# Recognising a tryptophan-centred site on a CHAP domain

An exposed tryptophan offers a binder a broad aromatic face to pack against. One such residue lay among the loops of this target, a CHAP domain-containing protein from Sphingobacteriaceae, where it met a helical minibinder of 70 residues.

Target sequence: MASLRDRILHIAQNEIGVREATGHNDGKRVEEYLRYTHLGKGHQWCAAFVSWCYGQAGLSQPRNPWSPALFPKARTYGAMRSTSATIVETQSLSRIFGDVASLQNNIHYADIFGIYSPTARRINHVGLVKGVQEQYLITIEGNSSDKVESRRRHLSTIYALADWIGDN

Starting binder: MDWADDRTAFAMLRYYHQRYRRHRDDPNGGEARELKAILRALIAALREYSARFFDNEEDREFFLDLLREI

The tryptophan was the target's Trp66, flanked on one side by its Thr37, His38 and Leu39 and on another by its Arg121 and Arg122. All structures were modelled, and every gain, loss or tie in binding was calculated, not measured. Each variant was made from the running best and compared with it. Changed residues always belong to the binder, and the partners they touch to the target.

## The second helix and its surroundings

The first variant, E48G, removed a glutamate that lay against the target's Lys73. Predicted binding was far weaker, and the complex could not be modelled reliably. Glycine has no side chain to reach this edge of the site and may also have loosened the end of the helix.

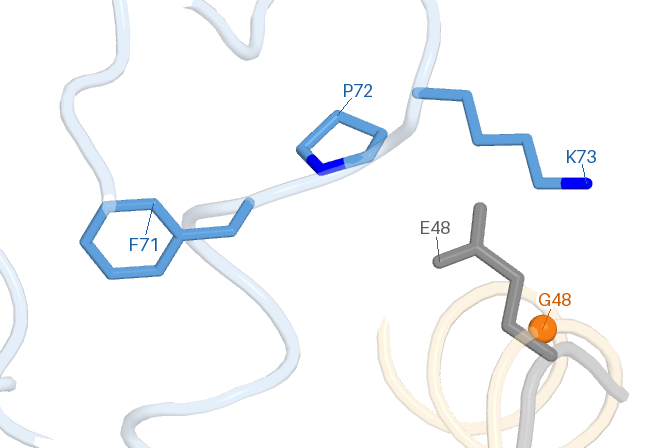
E48G laid onto the earlier pose by the target's Phe71, Pro72 and Lys73, with the old side chain in gray, the new residue in orange and the target in blue. The close-ups each come from a single predicted structure, whose polar contacts are dashed; a bond that most other predictions lack is treated as absent in the text.

D5F and E34A came together. Asp5 only grazed Arg122, whereas Glu34 hydrogen-bonded to His38 and formed a salt bridge with Arg63. The pair was expected to hurt. The binder shifted, Phe5 found no stable partner and Ala34 scarcely reached His38 or Arg63. Losing the glutamate's polar contacts was a plausible cause, though it was not tested alone.

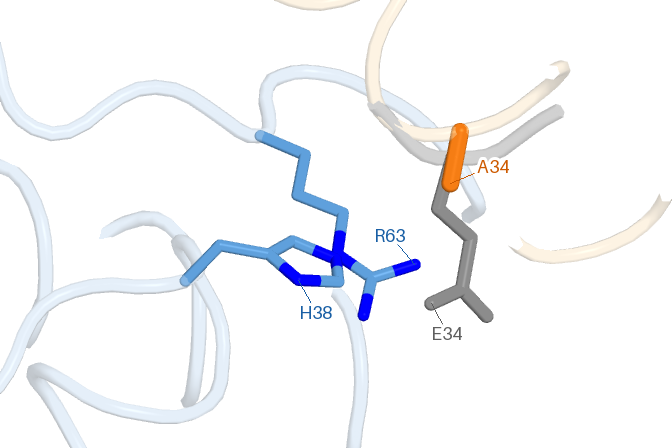
E34A beside the target's His38 and Arg63.

M1G, L35K and I38V altered residues resting on Asn124, His38 and Thr37, respectively; the binder's Ile38 also made a backbone hydrogen bond with Asn64. This variant was predicted to bind much more weakly and had no dependable placement. All three changes trimmed or charged a hydrophobic side chain, so their combined cost may have been packing.

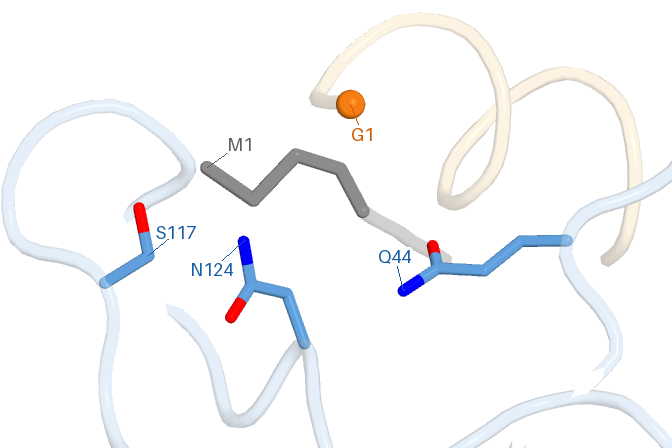
M1G near the target's Gln44, Ser117 and Asn124.

Y16N was paired with A45L. Tyr16 hydrogen-bonded to the Thr37 backbone and lay on Leu39 and Pro65, while Ala45 sat against Trp66 and Ala69. Predicted binding fell steeply, and no trustworthy pose emerged. Asparagine probably could not match the tyrosine's reach, and leucine may have crowded a close fit.

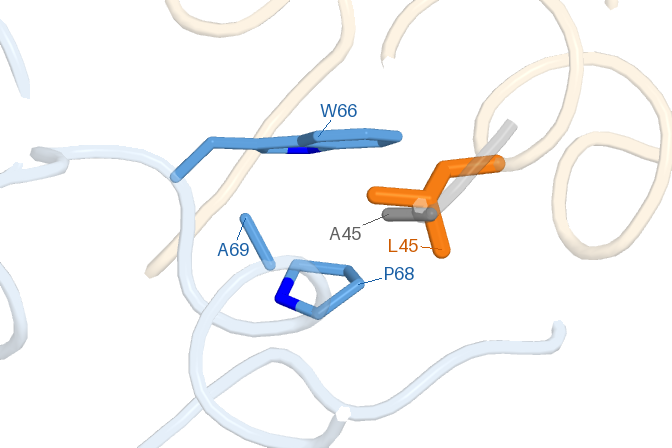
A45L against the target's Trp66, Pro68 and Ala69.

## The N-terminal loop and the rim near lysine 73

T8D replaced a loop threonine that had no persistent contact with the target. The change was expected to help, and it entered the running best. Asp8 made no lasting contact either, but the binder's Trp3 moved from Trp66 to His43, and its Phe53 settled on Trp66. The benefit seemed indirect, perhaps because an aspartate just ahead of a helix can stabilise its first turn.

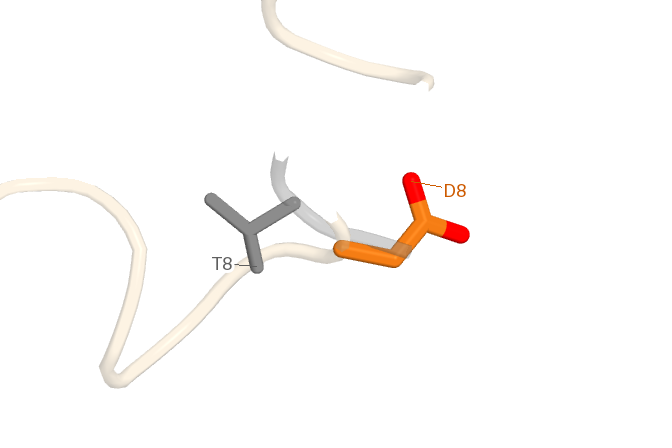
T8D, with no target residue near enough to be drawn.

In the variant with A4V and E48R, the outgoing alanine brushed Arg122 and the glutamate touched Lys73. Predicted binding was essentially unchanged, so neither change was kept. In a shifted pose, Val4 skimmed Gln44 and Arg122, and Arg48 hydrogen-bonded to the Phe71 backbone. Position 48 apparently did not require a negative charge.

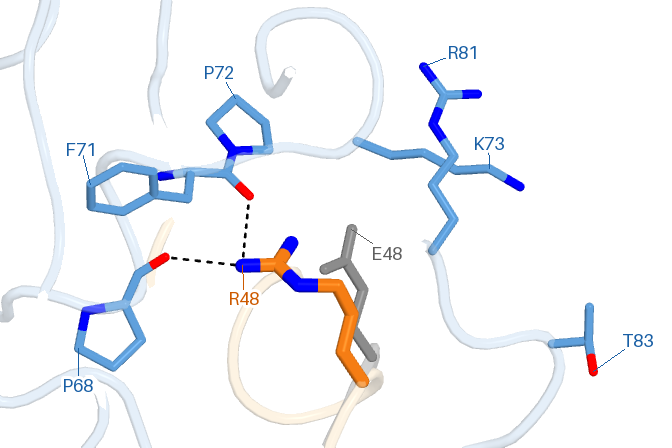
E48R near the target's Phe71, Pro72 and Lys73.

A41G and E48Q replaced an alanine at the fringe of Asn64 and Ala69, and the same glutamate by Lys73. The resulting binder was predicted to bind more tightly and became the running best. Gly41 remained marginal, Gln48 lightly touched Phe71, Pro72 and Lys73, and the binder's Tyr49 gained packing on Arg122. These contacts did not explain the gain, although glutamine, like glutamate and arginine, supplied a long polar side chain.

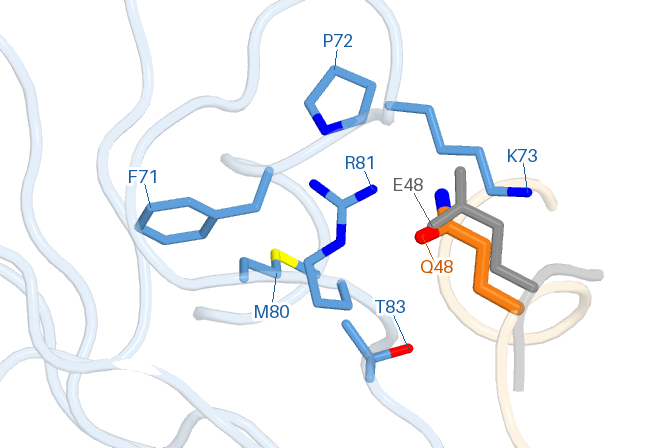
E48Q alongside the target's Phe71, Pro72 and Lys73.

## The tryptophan face and its flanks

L42I and S50H changed a leucine lying on Trp66 and a serine with no regular partner. Predicted binding held about level, and the running best stayed. Ile42 still covered Trp66, while His50 remained unengaged. The indole seemed to accept either branched hydrocarbon.

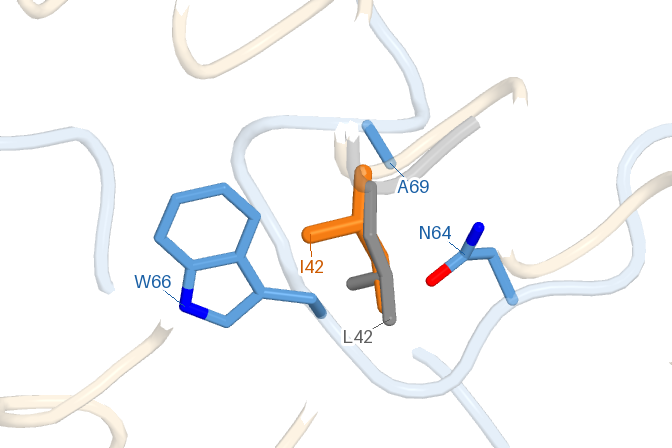
L42I by the target's Asn64, Trp66 and Ala69.

E34L and G41R took away the glutamate linking His38 and Arg63, and the glycine just within reach of Asn64 and Ala69. Together they were expected to hurt badly, leaving the binder's position uncertain. Leucine could make neither the hydrogen bond nor the salt bridge, and arginine may have been too bulky for position 41.

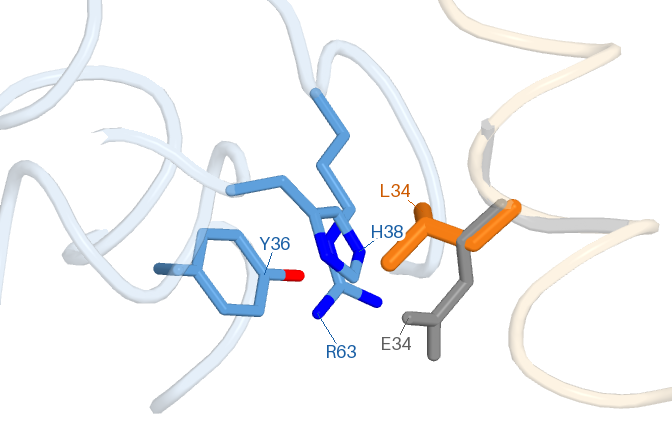
E34L laid onto the earlier pose, near the target's Tyr36, His38 and Arg63.

D2E, M12Y and Y49M were introduced at once. Asp2 had glancing contacts with Asn25, Gly42 and Gln44, Met12 lay on Trp66, and Tyr49 touched Trp66, Pro68 and Arg122. Predicted binding was stronger, and all three were carried forward. The pose shifted: Glu2 had no consistent partner, Tyr12 spanned Leu39, Pro65 and Trp66, and Met49 kept Trp66 and Pro68. The binder's Arg19 and Gln48 gained hydrogen bonds to the backbones of His38 and Phe71. The wider hydrophobic coverage by Tyr12 was an attractive explanation, but the changes were never separated.

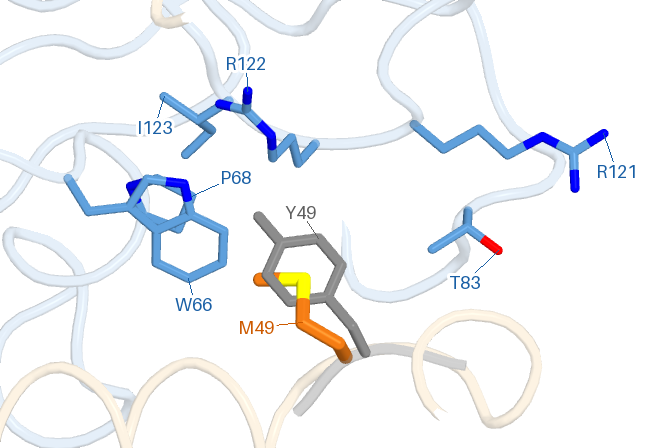
Y49M among the target's Trp66, Pro68, Arg121 and Arg122.

A9Y and F53E exchanged an alanine on Trp66 and a phenylalanine on Arg122. The variant was predicted to bind more weakly. Tyr9 still met Trp66 and Glu53 formed a salt bridge with Arg121, but the binder moved and its Leu42 left Asn64. An exposed ion pair may have been poor payment for lost aromatic packing, or the tyrosine may have displaced the helix.

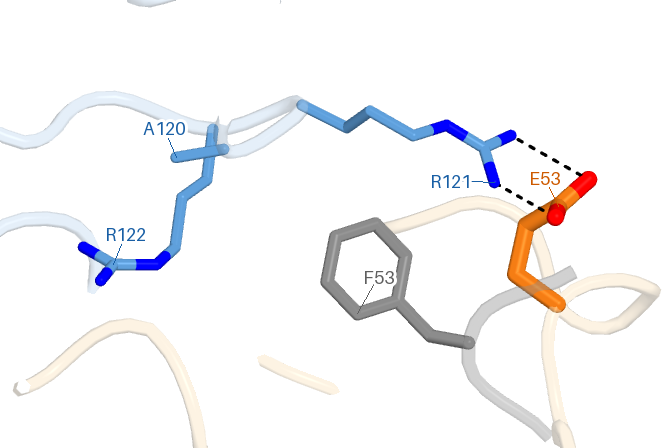
F53E beside the target's Ala120, Arg121 and Arg122.

## Where both helices meet the target's loops

Y16L, L46A and M49F involved the tyrosine anchored on Thr37, Leu39 and Pro65, a leucine on Trp66, and the methionine on Trp66 and Pro68. Predicted binding dropped sharply. Leu16 touched His38 instead, Ala46 hardly reached Trp66, and Phe49 retained only Pro68. The binder's Tyr15 also lost its hydrogen bond to the His38 backbone. The variant probably suffered both from uncovering the tryptophan and from releasing the neighbouring loop.

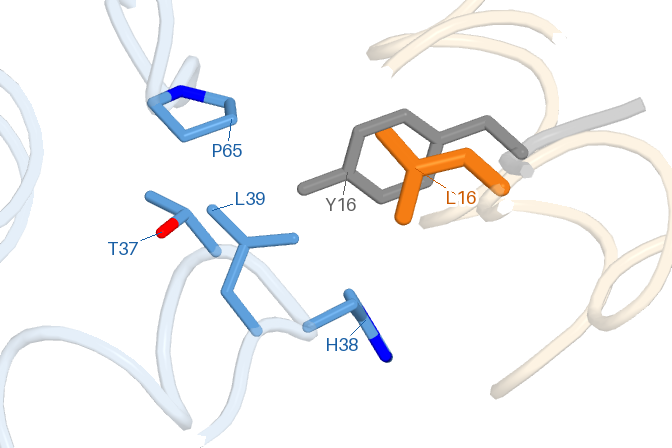
Y16L near the target's Thr37, His38, Leu39 and Pro65.

A9S, L42E and A45N all changed residues resting on Trp66; Leu42 also touched Asn64, and Ala45 touched Pro68 and Ala69. The set was expected to hurt greatly, and it yielded no credible complex. Polar groups on this largely nonpolar patch would presumably shed water without finding replacement partners.

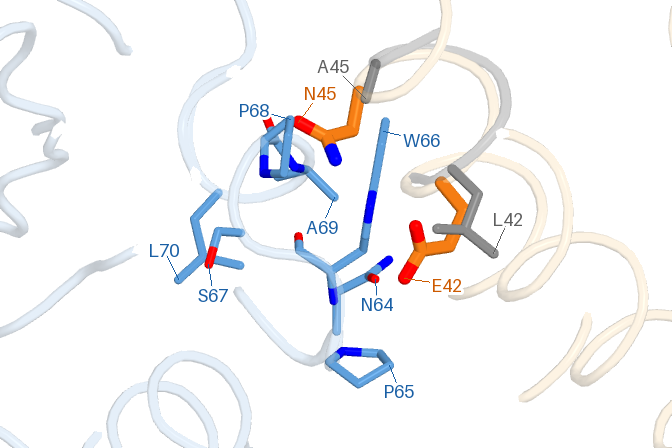
L42E and A45N laid onto the earlier pose, around the target's Asn64, Trp66, Pro68 and Ala69.

E2T, A4L and A9L replaced a free glutamate, an alanine on Gln44 and the alanine on Trp66. Weaker binding was predicted. Neither Thr2 nor Leu4 held a contact, while Leu9 stayed on Trp66. The binder's Arg19 lost its hydrogen bond and its Met49 left Pro68. As with tyrosine, extra bulk at position 9 may have disturbed the fit.

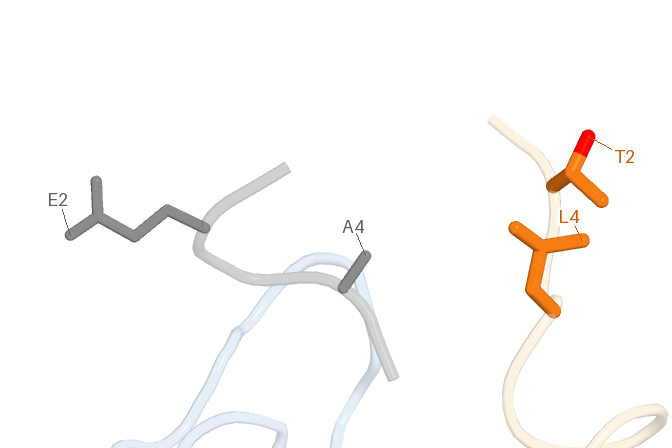
E2T and A4L, with the old binder laid onto the new pose and no target residue close enough to draw.

R7N, Y15H and A45L were then combined. Arg7 grazed Trp66 and Arg122, Tyr15 bound the His38 backbone and lay on Leu39, and Ala45 nestled against Trp66, Pro68 and Ala69. Predicted binding was much weaker. Asn7 lost touch with the target, and His15 and Leu45 kept their predecessors' partners. The pose shifted, however, breaking the binder's hydrogen bonds from Ile38 to Asn64 and from Gln48 to Phe71. Leucine may have wedged the second helix away.

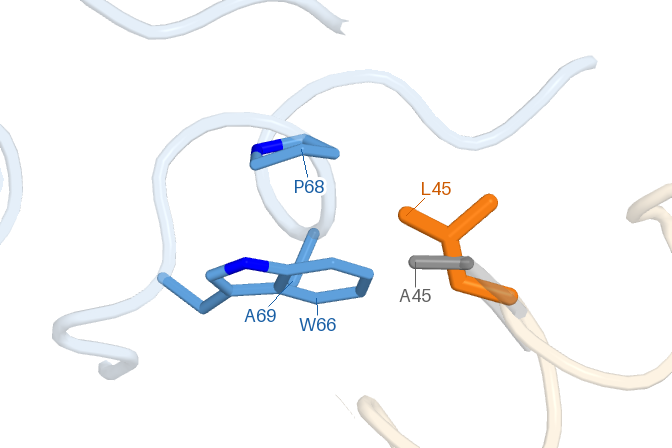
A45L facing the target's Trp66, Pro68 and Ala69.

E2Q, R19H and A45D changed the unengaged glutamate, the arginine bonded to the His38 backbone, and that same alanine on Trp66, Pro68 and Ala69. This binder was predicted to bind far more weakly, with no convincing pose. Histidine may have been too short to keep the hydrogen bond, and aspartate would have pressed a charge into a nonpolar recess.

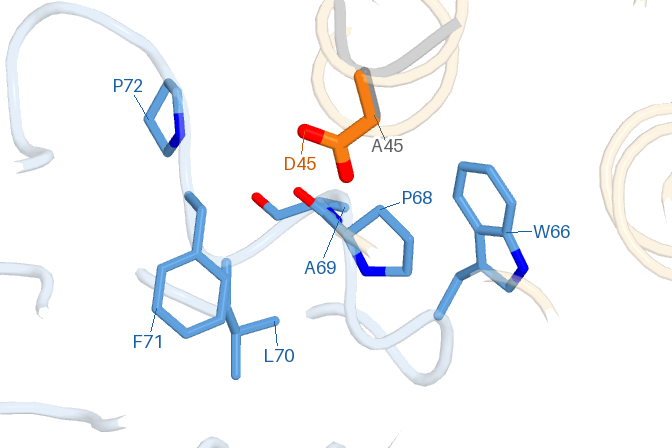
A45D laid onto the earlier pose, near the target's Trp66, Pro68 and Ala69.

## The interface as a whole

The best design overall carried T8D, A41G, E48Q, D2E, M12Y and Y49M. It was predicted to bind far more tightly than the starting binder, and its interface was modelled with confidence.

Final binder: MEWADDRDAFAYLRYYHQRYRRHRDDPNGGEARELKAILRGLIAALRQMSARFFDNEEDREFFLDLLREI

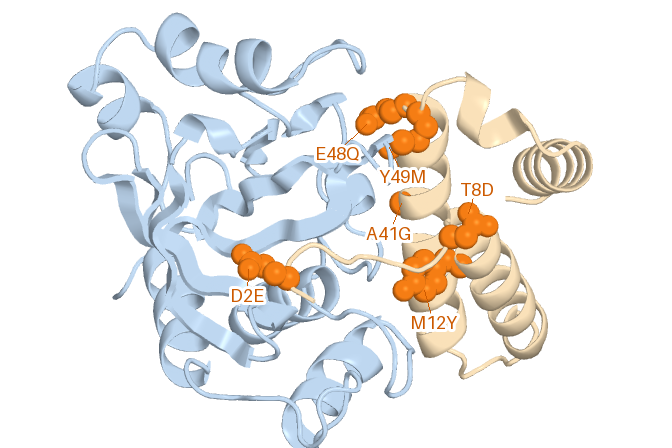
The final complex, with the target in pale blue, the binder in pale orange and the side chains that differ from the start as orange spheres.

The predictions favoured a nonpolar cover for the target's Trp66, formed by the binder's Tyr12, Leu42 (or isoleucine), Leu46 and Met49, with small alanines at positions 9 and 45. Along the target's Thr37 to Leu39 loop, they favoured Tyr15, Tyr16 and Arg19 reaching backbone groups, supported by packing from the binder's Leu35 and Ile38. They also favoured a glutamate at position 34 for the target's His38 and Arg63, a long polar residue at 48 near its Phe71 and Lys73, a phenylalanine at 53 on its Arg122, and an aspartate at 8 away from direct contact.

Most of these preferences were inferred from combined changes. Within that limit, the predictions argued against bulk at binder positions 9, 41 and 45, polar or charged replacements on the tryptophan face, glycine at 48, and giving up the hydrogen-bonding side chains at 16 and 34.